Nanobody substitutions against a Bacillales DNA-entry nuclease

Target, DNA-entry nuclease (possibly a single domain of it): MEVQYDMQGRMKYHPDYHPNHKKPYTTKELAYICKYYGFGKVKGIALSLGRTETTIRQLVNALRKNGTFEKYKAMRDE

Starting nanobody (VHH): QVQLQESGGGLVQAGGSLRLSCAASGSTSSIIGMGWYRQAPGKQREFVAISFQGRINYAGSVKGRFTISRDNAKNTVYLQMNSLEPEDTAVYYCNVIRLSYMYWGQGTQVTVSA

Predicted starting complex, target first:
Amino acid sequence: MEVQYDMQGRMKYHPDYHPNHKKPYTTKELAYICKYYGFGKVKGIALSLGRTETTIRQLVNALRKNGTFEKYKAMRDE
Amino acid sequence: QVQLQESGGGLVQAGGSLRLSCAASGSTSSIIGMGWYRQAPGKQREFVAISFQGRINYAGSVKGRFTISRDNAKNTVYLQMNSLEPEDTAVYYCNVIRLSYMYWGQGTQVTVSA
Repeated sequence: MEVQYDMQGRMKYHPDYHPNHKKPYTTKELAYICKYYGFGKVKGIALSLGRTETTIRQLVNALRKNGTFEKYKAMRDE
Repeated sequence: QVQLQESGGGLVQAGGSLRLSCAASGSTSSIIGMGWYRQAPGKQREFVAISFQGRINYAGSVKGRFTISRDNAKNTVYLQMNSLEPEDTAVYYCNVIRLSYMYWGQGTQVTVSA
């Protein structure tokens, strides 16, 4: 299966790279995403979680719109 | 804070195997992920494998040849590298993730000769 990229140069879904595609997020995954989200950081987050960059960006946008982004970003180490 | 001790690198012929280890000490109960990146000369550091909250993910180029595992009692992550190719030659870095901070090892050289 060949790796494909969208118009922004982001990797499209590929089963060898994104095995967690469409699986539910755990609370710690959401906290990790929200704590480390930033300019130039999304590719690393996506690879670490086995998901696409587009999926990570869409999730953050949704968490900001529903008001929960800051809740997850404020979570502390146990 | 977390301290990391990496080991297991070296020189091996193509088709051979190596096992990397990274032992974490200190504030280890809050670790949410442990994994490996690598950097070949003149290239950017690239993702290899991670164990994050029990979910395991590999770079496509190593899937099927490399296996990541974790010994929770020793807070140690391993990378078993089989069927090594010259393209796997790189410095391999342990990566340990807490919500508060991300830690990197000093790196260990893996060299695969033809």

The site spans helices and loops of the target. The nanobody's CDR3 lies against target Y32, Y36 and D77, with CDR1 alongside, while CDR2 reaches from target K28 and E29 to the segment from L47 to G50. Numbering is sequential along each chain and follows no antibody scheme, and residues belong to the binder unless marked as the target's. Nothing here is measured: every structure and outcome is a prediction.

Variant 1. The starting design receives R55V, I97P and M102V. R55 forms a salt bridge with target E29 and a hydrogen bond to the target P24 backbone. I97 and M102 rest on target Y32, and M102 also contacts target Y36. From what the model says, the set likely diminishes binding greatly. No reliable pose emerges. Valine cannot make arginine's polar contacts and proline may distort CDR3, but their effects cannot be separated.

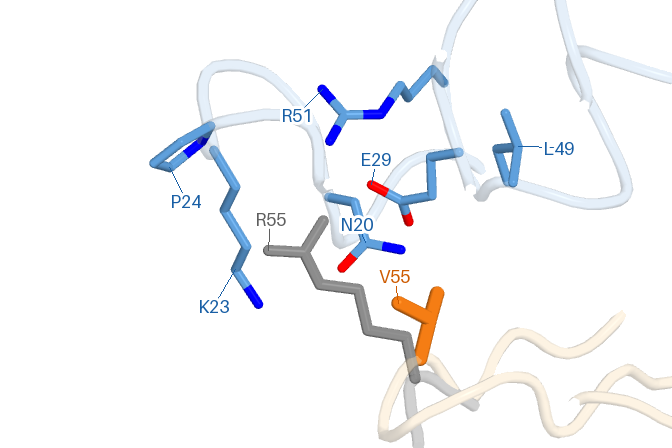
R55V overlaid on the earlier pose near target P24, E29 and R51, with the old side chain gray, the new one orange and target residues blue. Only one of the repeated predictions is pictured each time, with dashes for its possible hydrogen bonds; the text counts only contacts that most of the models share.

Variant 2. F52W, Y58F and S100R go into the starting design. F52 sits against target E29, Y32 and L49, Y58 grazes target D16, and S100 hydrogen-bonds to target D77. Put simply, the binder is predicted to stick much less tightly. The model cannot place it with confidence. Tryptophan or arginine may be too bulky here, even with an acidic partner available for the arginine.

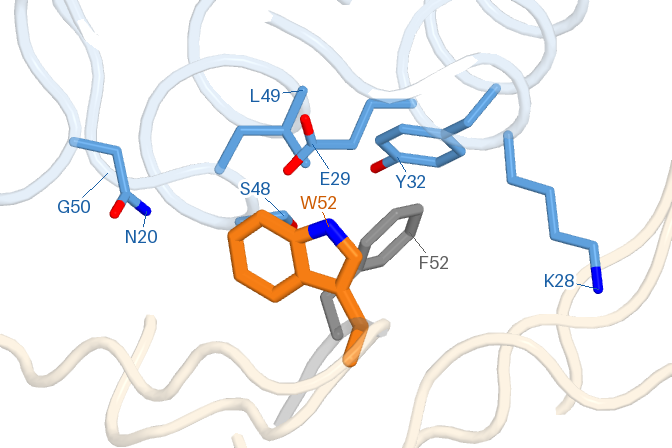
F52W overlaid on the earlier pose, beside target E29, Y32 and L49.

Variant 3. Y58N accompanies L99Y. Y58 only brushes target D16, whereas L99 in CDR3 nestles among target A31, Y32, K35 and M75. Adding the pair should make binding far weaker. No dependable pose results. L99Y is the likelier cause, since a rigid ring with a polar tip may not fit the space that leucine fills.

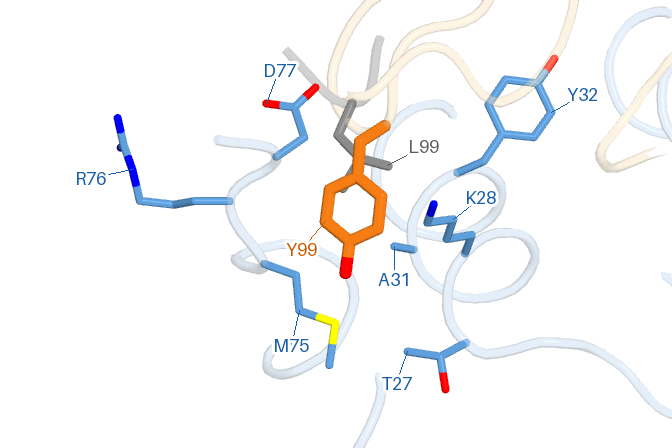
L99Y among target A31, Y32, M75 and D77.

Variant 4. I32E in CDR1 and F52W in CDR2 replace residues that both lean on target Y32. According to the model, they likely reduce binding sharply. The nanobody adopts a different pose, with E32 forming a salt bridge to target K41 and W52 lying against target Y32, Y36, K41, G44 and I45. These attractive-looking contacts apparently do not make up for the original arrangement.

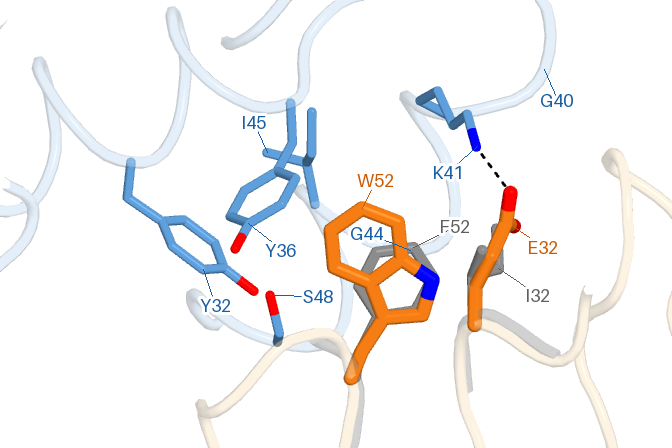
F52W and I32E near target Y32, Y36 and K41, with the earlier binder overlaid on the variant's pose.

Variant 5. S30R, R55Y and Y101N alter all three CDRs. S30 touches target D77, R55 pairs with target E29, and the Y101 backbone hydrogen-bonds to target Y36. In short, the predicted hold on the target is much looser. The pose is too uncertain to read. Loss of R55, shared with variant 1, is a plausible contributor.

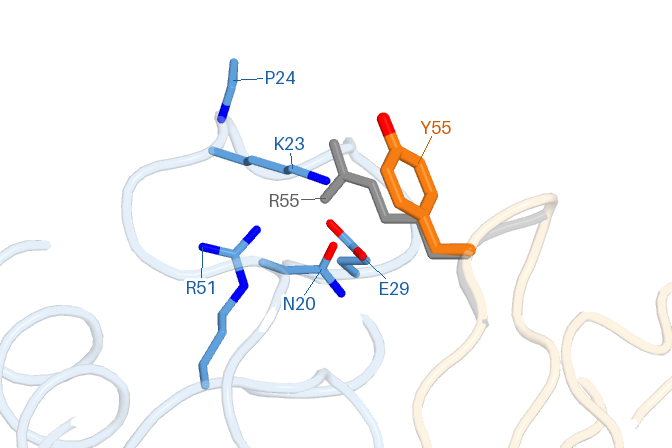
R55Y overlaid on the earlier pose, near target P24, E29 and R51.

Variant 6. Q53K and S100M replace a glutamine that rests on target K28 and a serine that hydrogen-bonds to target D77. Together they should weaken binding greatly. With no trustworthy pose, the reasons are conjecture: lysine brings a positive charge toward target K28, and methionine lacks serine's hydroxyl. The starting design remains the best design so far.

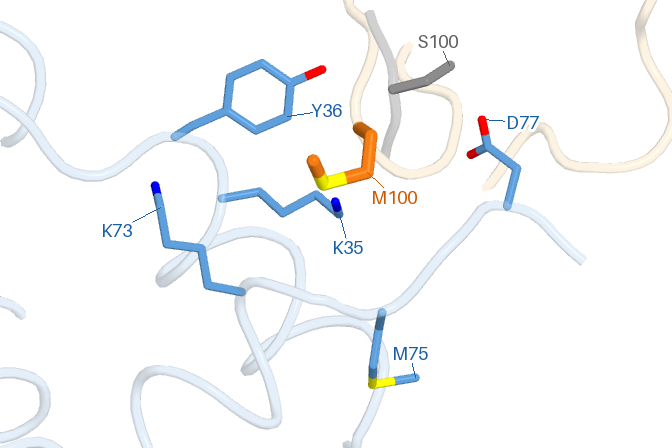
S100M overlaid on the earlier pose, near target K35, Y36 and D77.

Variant 7. I32L alone changes the CDR1 residue that lies on target Y32. From what the model says, it likely enhances binding. L32 now meets target K28. Elsewhere, R55 gains contact with target N20 and K23, and L99 with target R76, although the M102 backbone loses its hydrogen bond to target Y36. Moving the side chain's branch point may let the neighbouring loops settle more closely. I32L is carried forward.

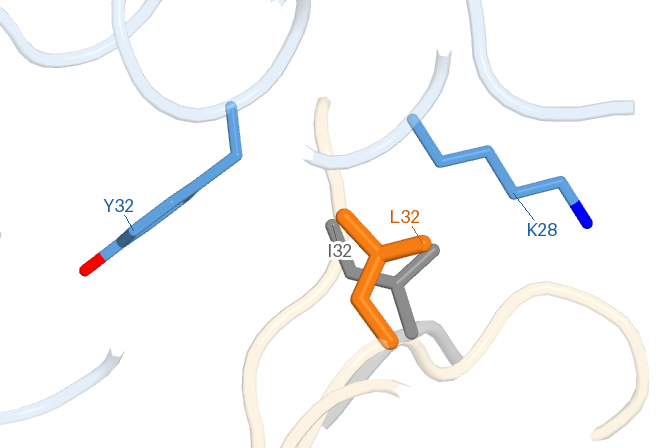
I32L beside target K28 and Y32.

Variant 8. L32I, I50F and L99I are combined. L32 touches target K28, I50 touches target S48, and L99 contacts target A31, Y32, K35, M75 and R76. Put simply, this binder is expected to stick far less tightly. I32 and F50 keep the same partners, but I99 no longer reaches target Y32 or K35, and the R98 backbone loses its bond to target Y36. Poorer filling at position 99 may contribute, along with the reversal of I32L, despite new polar contacts elsewhere.

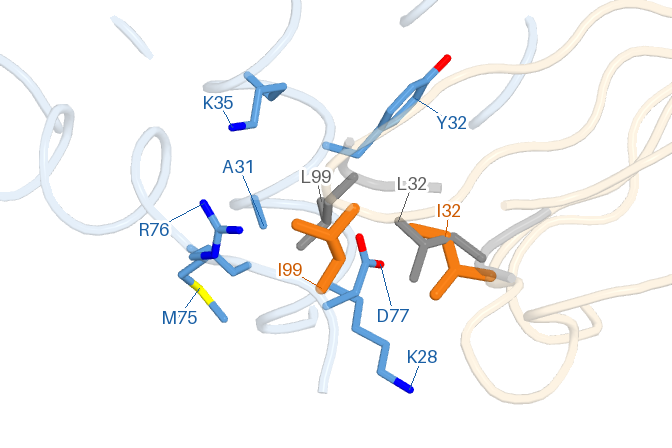
L99I and L32I with target K28, A31, Y32, K35 and M75.

Variant 9. Q53E, Y101R and M102Q come together. Q53 lies against target K28, while the Y101 backbone and M102 both contact target Y36. Adding the three should make binding tighter. E53 stays on target K28, R101 keeps the backbone hydrogen bond, and Q102 rests on target Y36 while restoring a backbone bond to it. Glutamate may suit the nearby lysine, though no salt bridge appears and no substitution is tested alone. All three join the best design so far.

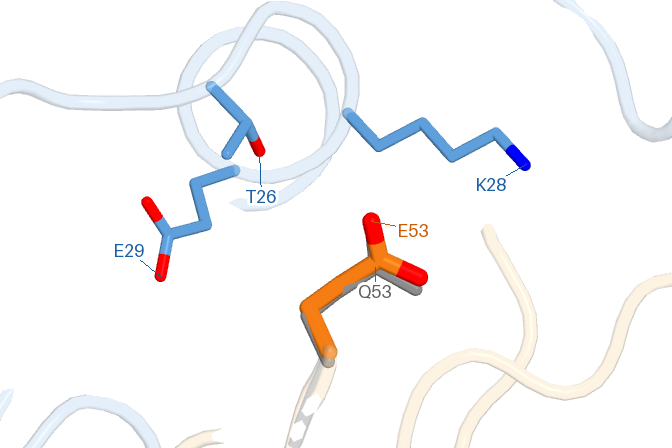
Q53E near target T26, K28 and E29.

Variant 10. S30R is paired with N57S. S30 touches target D77, and N57 in CDR2 contacts target P19 and G50 and hydrogen-bonds to the target L47 backbone. The model indicates that binding likely falls steeply. R30 reaches target D77 and E78, while R98 loses its packing and S100 its backbone bond with target D77. S57 retains only target P19. The long arginine may crowd CDR3 away from the target's tail, but its effect is not isolated.

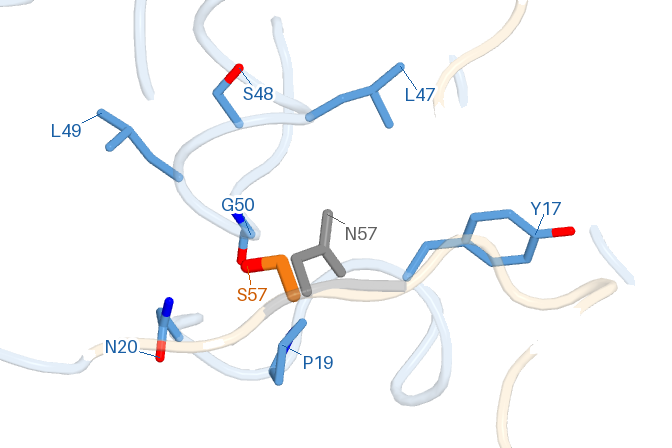
N57S near target P19, L47 and G50.

Variant 11. L32T and R101F replace the leucine on target K28 and the arginine whose backbone bonds to target Y36. In plain terms, the modelled binder sticks much less tightly. Both contacts survive, yet L99 parts from target M75 and R76, and Q102 loses its backbone bond to target Y36. The cost may be indirect, arising from a shift in CDR3.

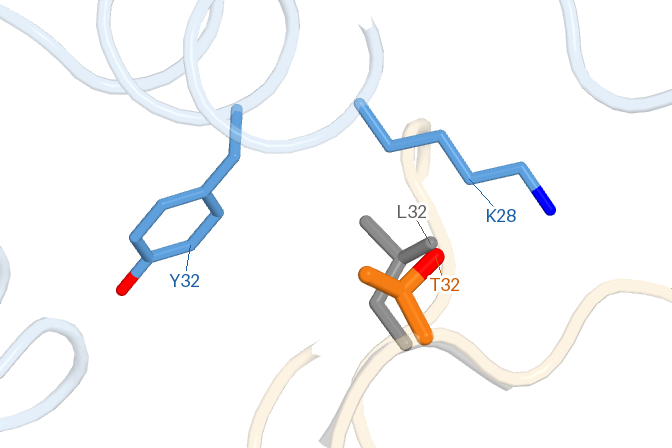
L32T beside target K28 and Y32.

Variant 12. I56L changes a CDR2 residue that only skims target P19 and N20. This substitution should leave binding about the same. L56 is equally peripheral, which probably explains why the change of shape matters so little. I56 is retained.

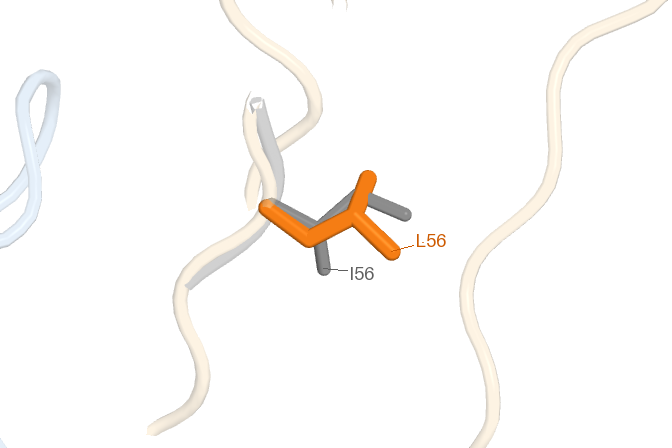
I56L, with no target residue near enough to be drawn.

Variant 13. S30W and L99E replace the serine beside target D77 and the leucine lodged among target A31, Y32, K35, M75 and R76. From what the model says, the pair likely diminishes binding greatly. W30 spreads over target K28, D77 and E78, but E99 gives up leucine's hydrophobic contacts and sits near the like charge of target D77. R98 also loses its salt bridge there. Repulsion and lost packing plausibly outweigh anything the tryptophan adds.

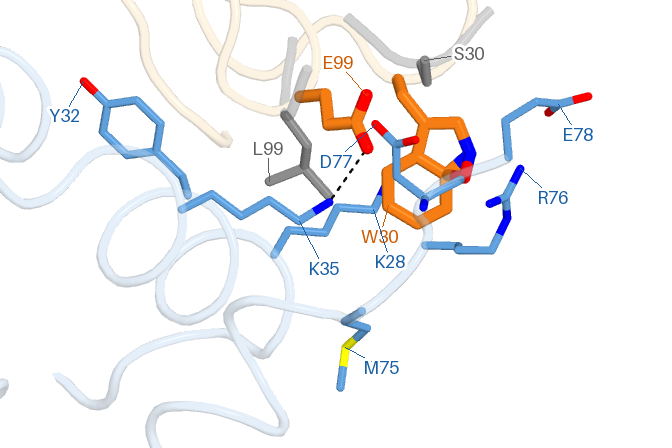
L99E and S30W with target K28, M75, R76, D77 and E78.

Variant 14. N57S now accompanies A59Y in CDR2. N57 contacts target P19, G50 and the L47 backbone, while A59 has no consistent partner. Put simply, the binder is predicted to stick more tightly. S57 keeps target P19 and the hydrogen bond to target L47, and Y59 reaches target Y17. The added aromatic contact is a plausible source of the gain, though neither substitution is isolated. S57 is evidently tolerable in this setting, which casts more suspicion on S30R in variant 10. N57S and A59Y are carried forward.

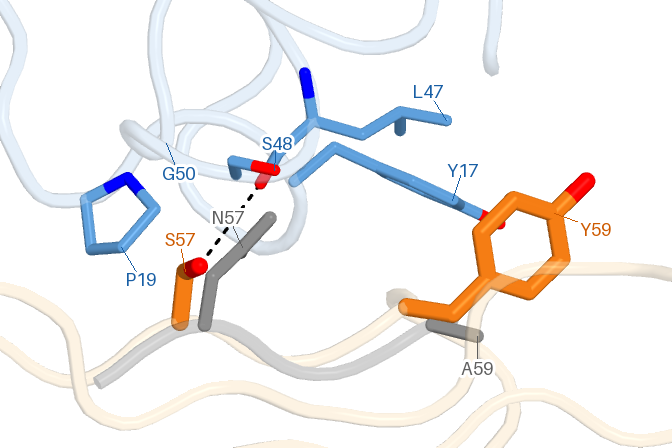
N57S and A59Y near target Y17, P19 and L47.

Variant 15. R55Y is made alone. R55 lies along target N20 and K23, bonds to the target P24 backbone and forms a salt bridge with target E29, close to the like charge of target R51. The substitution should make binding far weaker. The model finds no convincing pose. Arginine's charge and hydrogen bonding appear to be worth much more than any relief from repulsion by target R51.

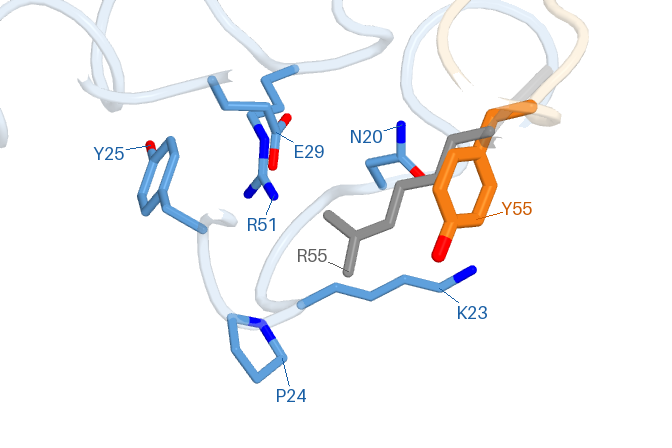
R55Y among target N20, K23, P24, E29 and R51.

Variant 16. I50L alters the CDR2 residue resting on target S48. By the model's account, it likely has little effect on binding. L50 keeps that contact, and the S57 hydrogen bond moves from the backbone of target L47 to that of target S48. F47 and F52 gain some packing, while Q102 loses its backbone bond to target Y36. These shifts seem to cancel, and I50 stays.

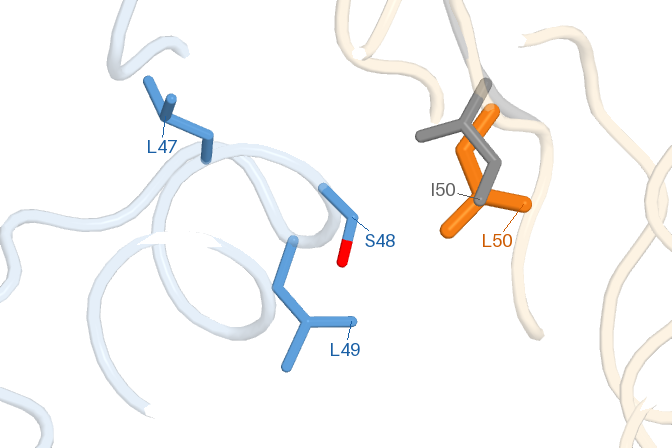
I50L beside target L47, S48 and L49.

Variant 17. Y58M and L99V replace a tyrosine at the fringe of target D16 and Y17 and the leucine enclosed by target A31, Y32, K35, M75 and R76. In short, the binder is expected to stick less tightly. M58 remains marginal. V99 keeps target A31, R76 and its backbone bond to target D77, but loses target Y32, K35 and M75, suggesting that valine is too short. Neither substitution is kept.

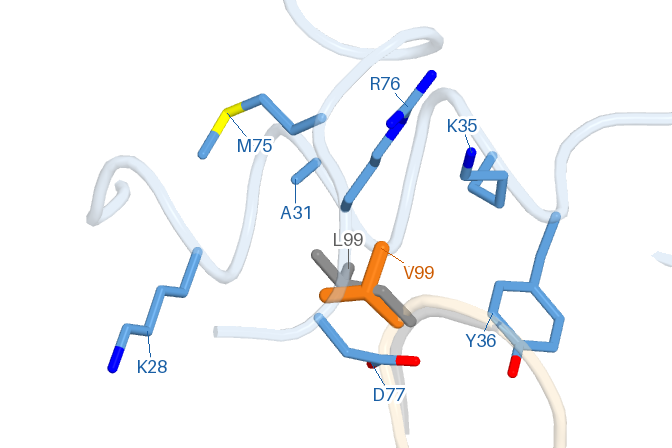
L99V with target A31, K35, M75, R76 and D77.

Variant 18. R55F alone replaces the arginine that links target E29 and the target P24 backbone. Adding it should weaken binding greatly. No pose can be assigned with confidence. Phenylalanine offers neither a charge nor a side-chain hydrogen bond, and the matching result with tyrosine suggests that an aromatic ring cannot stand in for arginine here.

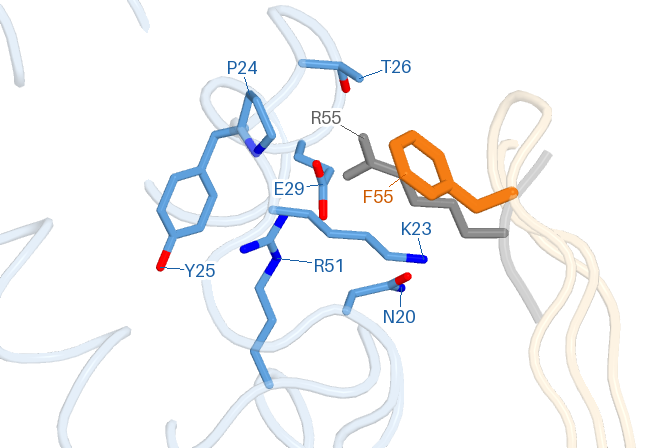
R55F among target N20, K23, P24, E29 and R51.

The best design overall is variant 14, carrying I32L, Q53E, N57S, A59Y, Y101R and M102Q. It is predicted to bind far better than the starting nanobody, and its interface is modelled with confidence.

Final design: QVQLQESGGGLVQAGGSLRLSCAASGSTSSILGMGWYRQAPGKQREFVAISFEGRISYYGSVKGRFTISRDNAKNTVYLQMNSLEPEDTAVYYCNVIRLSRQYWGQGTQVTVSA

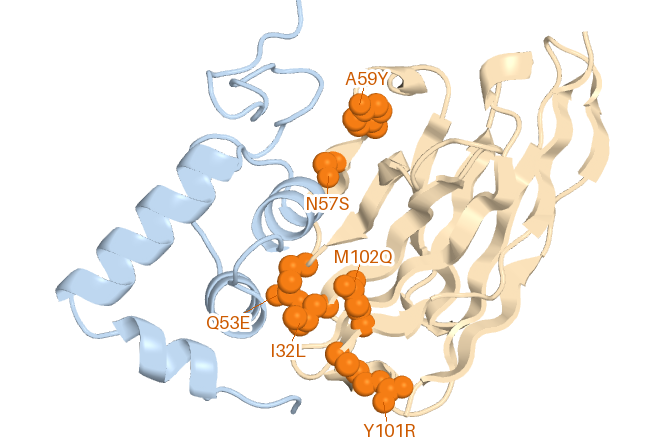
The whole final complex, with the target pale blue, the binder pale orange and the side chains that differ from the start as orange spheres.

The predictions favor a binder built around R55 in CDR2 and L99 in CDR3. Position 55 has the most direct evidence: arginine engages target E29 and the target P24 backbone, and either aromatic replacement alone is enough to lose a reliable pose. At position 99, leucine appears to have the length and shape to fill the space among target A31, Y32, K35, M75 and R76. Variants with tyrosine, isoleucine, glutamate or valine there all fare worse, though each carries other substitutions too.

Around these anchors, the predictions favor leucine at 32 against target K28, with F52 and I97 retained on target Y32. Target D77 is held by the R98 salt bridge and flanked by small serines at 30 and 100, while the CDR3 backbone hydrogen-bonds to target Y36. E53, R101 and Q102 are favored as a group, as is S57 together with Y59, whose ring extends the interface to target Y17. Positions 50 and 56 accept either isoleucine or leucine.

The predictions argue against removing R55 or reshaping L99 and, less certainly, against bulkier side chains at 30, 52 and 100. They also suggest avoiding a new positive charge beside target K28 or a negative one beside target D77. Extra contacts do not appear to pay when they displace CDR3 from target Y36 and the target's tail.